Tuning a minibinder against a single-stranded DNA-binding protein

The target is a single-stranded DNA-binding protein from an unclassified member of the Bacillota, or possibly one domain of it. Its site is a surface of beta strands and neighboring loops, where valines, leucines and glycines lie alongside basic residues.

Target sequence: MLNQIVLVGRLAYDPELYETESGKTVVRLVLAVPRAYKNAEGEYDTDFINCKLWQGVAKSTSEYCSKGDLIGIKGRVETYNYETEHGRRYITEVVADKVTFLSSKKQG

The binder is a 69-residue minibinder that meets this site with its second and third helices.

Starting sequence: GDEAFFRAVIRYVRERFEEEEEDESREERLERIVKAALERVQAMVENGEISEHAFMRGAQKLFILMLSQ

Computed backbone of the complex, before any changes:
């Protein structure tokens, strides 16, 4: 089925590596992605997009990428929902299959 | 301007990609060339020669080119 998302943005934070209860490695990223068009004030708004990486992709990203780095991702959109005391929560997230380091913002 | 940035970056990448005869896969070669180009343009952004937004537009076009190979 066709379900594909492609993003280029800068890491808003250093990657943070987790391990799930089942022992899987996961990283969550926030990509800062500027819009292609200006708002009413003549400025480009930025979208902060949450992405999830699994296992080998997560590990390599956490090793080689830092806040401010320019990253390209290719992945898919996934959804899930769960119950809370305050009602059902519906989540849409980006799950990356491929992460490409493109450039560093760090001064040399 | 921004249009000159896009043309220069794409031209550089295409010329380097066509020139090199390496053991690397096409994907690895293009990725290396694109990364080198973006690093040099990043320096121009830091010097104020190209805006961050123009840099990001060029970067996304190069990433799409990489994915099409």
């Amino acid at each position: 089925m066709l379900n594909q998302i492609v993003l280029v943005g800068r890491l808003a934070y250093d990657p943070e590596l987790y391990e799930t209860e089942s022992g899987k490695t996961v990283v969550r990223l926030v990509l800062a992605v500027p819009r292609a068009y200006k708002n009413a004030e003549g400025e480009y708004d930025t979208d902060f997009i949450n992405c999830k990486l699994w296992q080998g992709v997560a590990k390599s990203t956490s090793e080689y990428c830092s806040k401010g780095d320019l990253i390209g991702i290719k992945g898919r959109v996934e959804t899930y929902n769960y119950e809370t005391e305050h009602g059902r929560r519906y989540i849409t997230e980006v799950v990356a299959d491929k992460v490409t380091f493109l450039s560093s913002k760090k001064q040399g | 301007g921004d249009e000159a940035f896009f043309r220069a970056v794409i031209r550089y990448v295409r010329e380097r990609f066509e020139e090199e005869e390496e053991d690397e896969s096409r994907e690895e070669r293009l990725e290396r060339i694109v990364k080198a180009a973006l690093e040099r343009v990043q320096a121009m952004v830091e010097n104020g020669e190209i805006s961050e937004h123009a840099f990001m537009r060029g970067a996304q076009k190069l990433f799409i080119l990489m994915l099409s190979q």

All structures and binding changes here are computed predictions, not measurements. Each mutant is compared with the parent sequence, meaning the best design so far.

We begin with E27Y and L38F, both in helix 2. Binder E27 forms a salt bridge with target K98, and binder L38 rests on target L102. The predicted verdict on this variant is detrimental. The tyrosine lies against target K98 and T100, hydrogen bonding to the latter, while the phenylalanine moves to target L70 and S103. Binder K35 loses its hydrogen bond to the target's F101 backbone. The rings may not repay the polar contacts lost, and neither swap is kept.

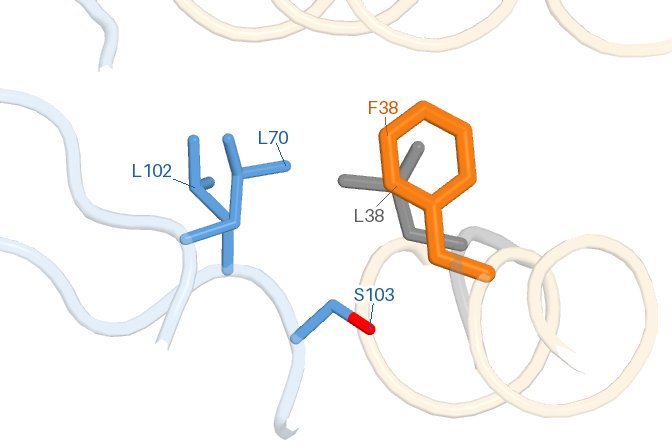
L38F near target L70, L102 and S103, with the old side chain gray, the new one orange and target residues blue. The close-ups each come from a single predicted structure, whose polar contacts are dashed; the text counts only contacts that most of the models share.

Now take K35Y in helix 2 and F55H in helix 3. The lysine touches target F101 and bonds to its backbone, and the phenylalanine sits on target L70. Carrying these swaps, the binder is expected to attach less firmly. The tyrosine keeps the backbone bond and adds target L102, but the histidine only grazes target R10 and L70. The salt bridge to target K98 goes, as does binder Q42's hydrogen bond to target R10. Those losses may outweigh the added packing.

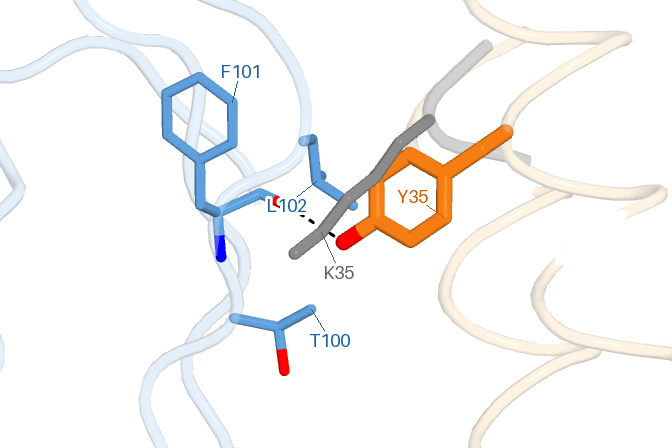
K35Y beside target T100, F101 and L102.

F55Q and M56V alter neighbors in helix 3. Both old residues touch target L70, and the methionine also reaches target G9 and P34. For this variant, predicted binding persists about unchanged. Both replacements still meet L70, the glutamine hydrogen bonds to target R10, and the valine keeps P34 but not G9. Gains and losses plausibly cancel, and the parent sequence stands.

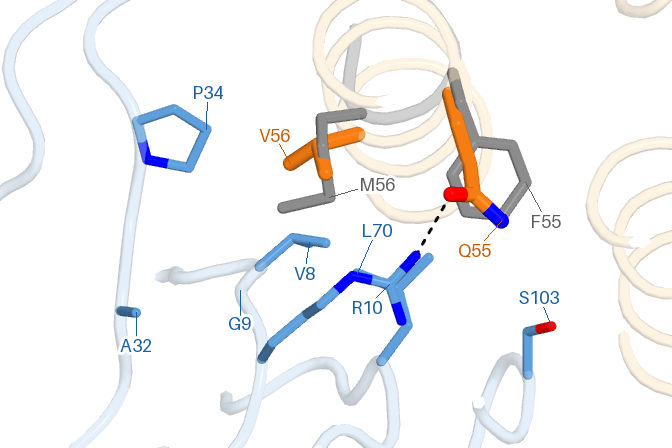
F55Q and M56V among target residues including G9, R10, P34 and L70.

E21R lies in a binder loop and A43R in helix 2, where neither old residue has a lasting target contact. Think of the pair as neutral for predicted binding. Binder R43 just brushes target S104 and binder R21 stays free, so the added charges probably have little to act on. Neither is retained.

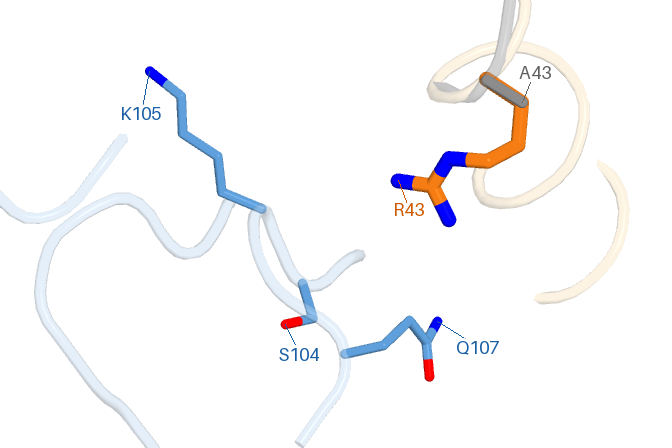
A43R near target S104, K105 and Q107.

G1S changes the binder's first residue, and G58L changes helix 3. Neither glycine steadily touches the target. The computed verdict is beneficial, and both swaps enter the parent sequence. The new residues make no steady contact either, although binder M56 now reaches target R10. Direct contacts do not explain the gain. Replacing a flexible glycine may steady helix 3, but the two swaps are never tested apart.

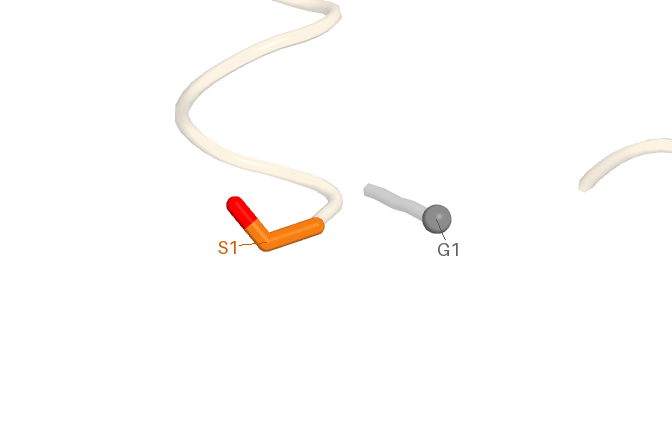
G1S, with no target residue close enough to be drawn.

The next mutant combines E46D in helix 2 with F63S in helix 3. The glutamate forms a salt bridge with target K106, and the phenylalanine spreads over target V6, V8, G72, I73 and T100. With these swaps, the binder is predicted to attach far less firmly. The aspartate touches K106 without the bridge, the serine only skims target V8 and L102, and binder K35 leaves target F101. A small polar side chain probably leaves the hydrophobic patch uncovered, though both swaps may contribute.

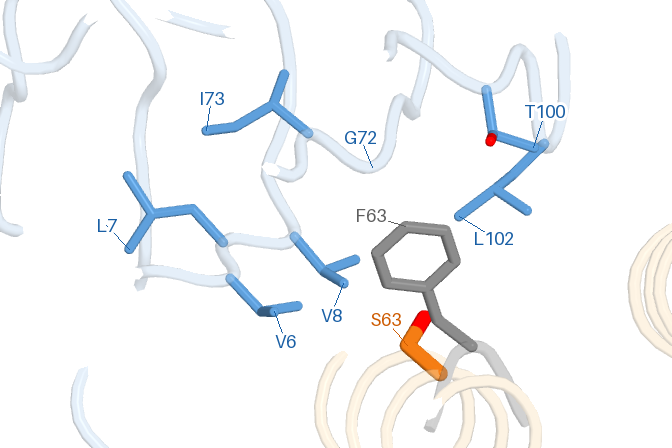
F63S facing target residues including V6, V8, G72, I73 and L102.

Consider E31A in helix 2 and E52L in helix 3. Binder E31 leans on target T100, and binder E52 pairs with the charge of target R10. Modelled binding deteriorates. Neither replacement holds a target contact, and binder Q42 also loses its bond to R10. The arginine is thus deprived of polar partners, a plausible cost alongside the loss of the bond to target F101.

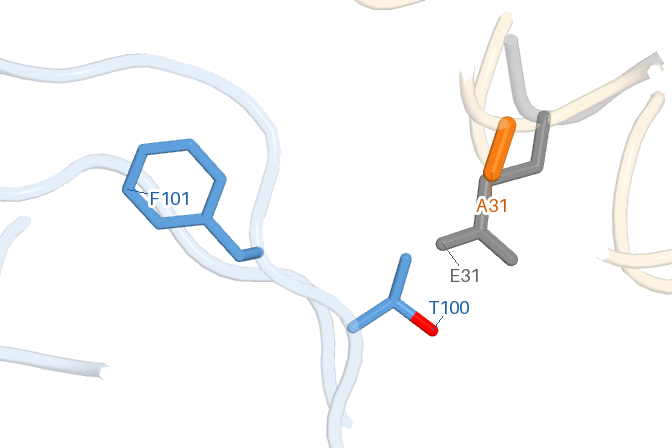
E31A beside target T100 and F101.

Q42F replaces the helix 2 glutamine that bonds to target R10, and L67W replaces the helix 3 leucine on target V6. Think of this mutant as a predicted downgrade to binding. The phenylalanine meets target S103, while the tryptophan covers target V6, G72, I73, K74, K98 and T100 and makes a backbone hydrogen bond to target Q4. Yet the glutamine's bond is gone and binder K35 comes off target F101. Broader packing apparently does not compensate.

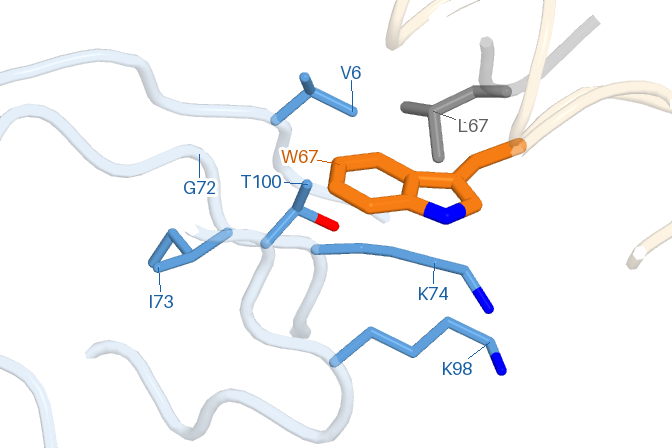
L67W with target V6, G72, I73, K74, K98 and T100.

K35E reverses the binder's charge next to target F101, and L67R puts a charge where leucine meets target V6. The predicted effect is detrimental. The glutamate still touches F101 but lacks the backbone bond, as expected if that bond needs a side-chain donor. The arginine lies on target V6 and K74, where like charges may add a penalty.

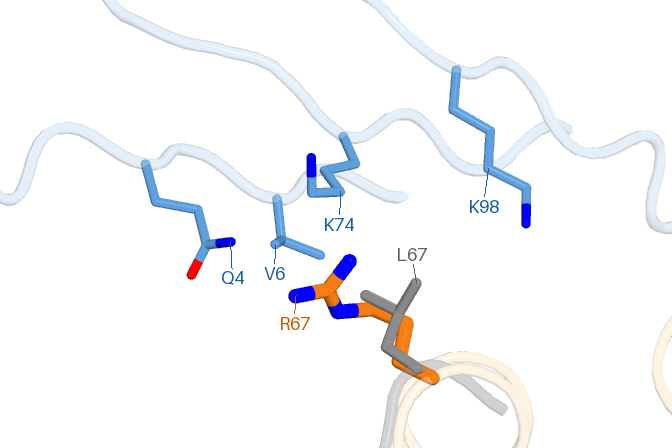
L67R near target Q4, V6, K74 and K98.

E52Y and I64V both fall in helix 3. The glutamate bridges to target R10, and the isoleucine scarcely reaches target V6. This binder is expected to attach with about equal firmness, so the parent sequence stays. The tyrosine lies against R10 and hydrogen bonds to it, while the valine has no steady contact. A neutral polar partner can seemingly substitute for the salt bridge.

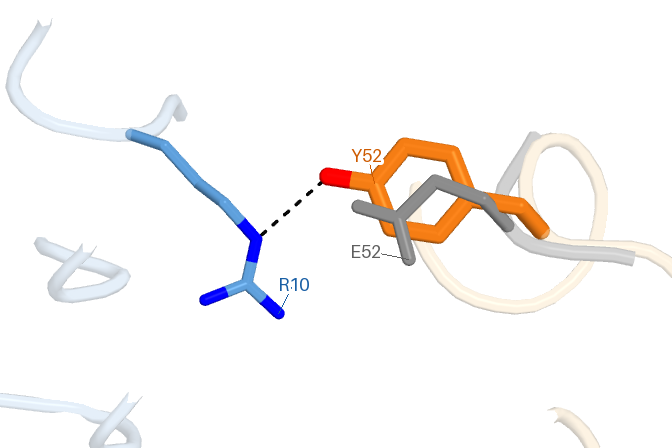
E52Y beside target R10.

E46T removes the glutamate paired with target K106, and F55Y adds a hydroxyl to the ring on target L70. Computed binding remains much the same, and neither swap is kept. The threonine lets go of the target, while the tyrosine holds L70 and hydrogen bonds to target S103. Either the K106 bridge matters little, or the new bond offsets its loss.

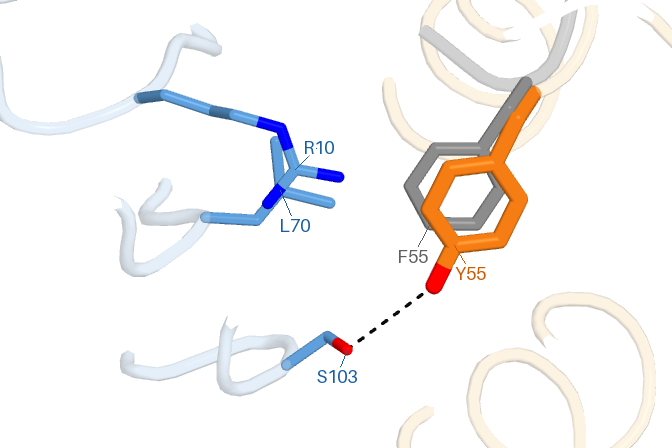
F55Y with target R10, L70 and S103.

K35V shortens the side chain bonded to target F101, and A59L enlarges a helix 3 residue in faint contact with target V8 and L70. Regard this pair as a downgrade to modelled binding. The leucine settles on V8, and the valine shifts to target L102 and S104. Valine's side chain cannot form the backbone bond, which may explain the result, although crowding by the leucine is also possible.

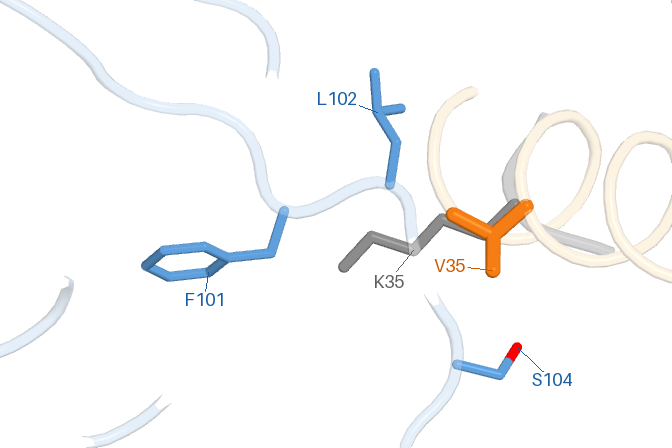
K35V near target F101, L102 and S104.

In helix 3, Q60N and L67F change residues that rest on target V8 and V6, respectively. The prediction comes out detrimental. The shorter asparagine hardly reaches V8, while the phenylalanine keeps V6 and adds target K74. Thinner coverage of V8 or an awkward fit for the ring could be responsible.

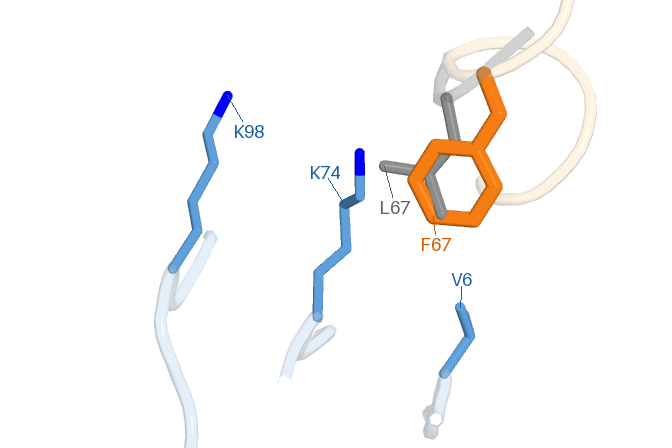
L67F beside target V6, K74 and K98.

F63I and I64L both keep helix 3 hydrophobic. The phenylalanine spans target V6, V8, G72, I73 and T100, and the old isoleucine grazes V6. Carrying both, the binder is predicted to hold far less firmly. Binder I63 reaches only target V8 and L102, and binder L64 makes no steady contact. Together with the serine mutant, this suggests that the patch needs a broad, flat ring, which can fill the space over a glycine.

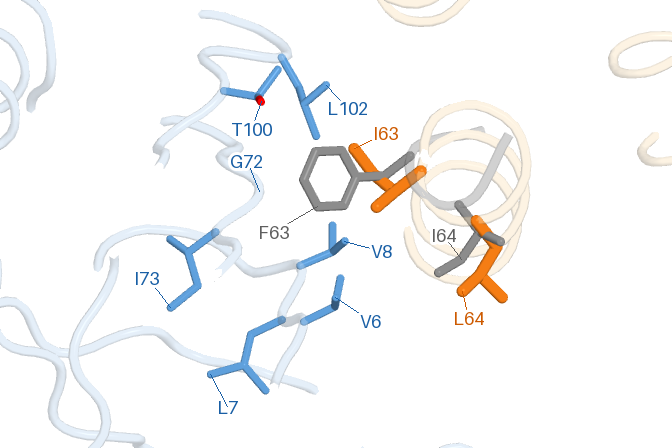
F63I and I64L facing target residues including V6, V8, G72, I73 and L102.

E46L replaces the partner of target K106. H53D replaces a helix 3 histidine that nestles against target P34, A36 and Y44 and bonds to the backbone of target R35. Predicted binding deteriorates. The leucine only brushes target K106 and Q107, and the aspartate retains just Y44. Since the E46T mutant tolerates losing the salt bridge, the histidine's lost contacts are the likelier cause.

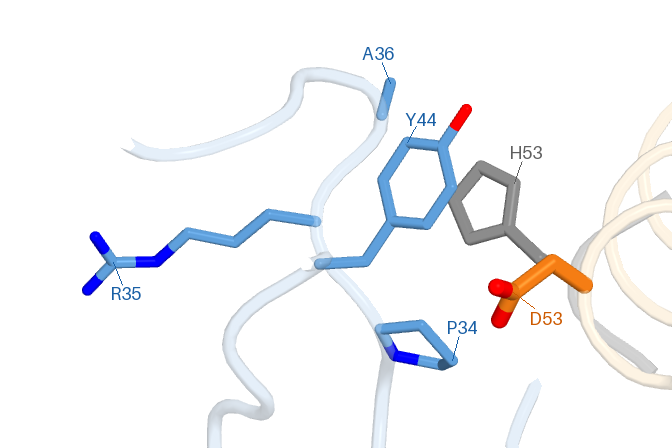
H53D with target P34, R35, A36 and Y44.

E22S changes a binder loop residue with no steady target contact, and K35R changes the lysine bonded to target F101. Think of this mutant as a predicted upgrade to binding, with both swaps carried forward. The serine stays clear, while the arginine preserves the F101 contacts and adds target L102. Its longer reach probably helps, though it is not tested alone. Tyrosine makes similar contacts in a mutant that fares worse, so charge or the accompanying F55H may account for the difference.

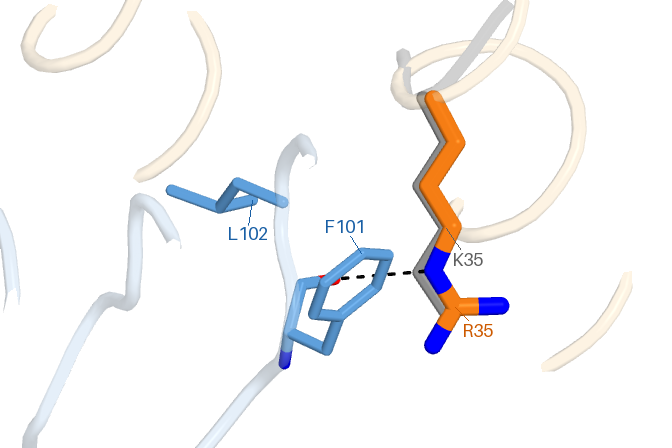
K35R beside target F101 and L102.

The best design overall carries G1S, E22S, K35R and G58L. It is predicted to bind far better than the start, with a confidently modelled interface.

Final sequence: SDEAFFRAVIRYVRERFEEEESDESREERLERIVRAALERVQAMVENGEISEHAFMRLAQKLFILMLSQ

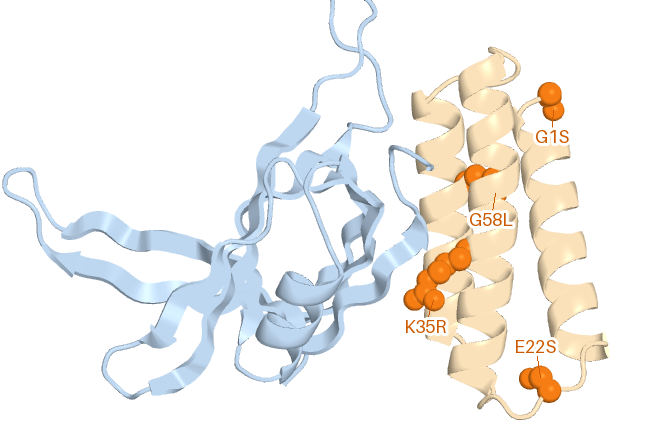
The final complex, with the target pale blue, the binder pale orange and side chains that differ from the start as orange spheres.

What does this target want? The predictions favor a phenylalanine at binder position 63, over the hydrophobic strand surface, since both mutants that replace it suffer large losses. Nearby in helix 3, they favor leucine at 67 on target V6, histidine at 53 against the target's loops, and a residue at 55 that stays on target L70, as phenylalanine, tyrosine and glutamine do. Leucine at binder position 58 may support the helix.

Around that core, they favor a long, positive hydrogen bond donor at binder position 35 for the target's F101 backbone, and polar partners for target R10 at binder positions 42 and 52. With the caution that all swaps come in pairs, they argue against smaller side chains at binder position 63, bulky rings or arginine at 67, acids at 35 or 53, and purely hydrophobic replacements for the partners of target R10.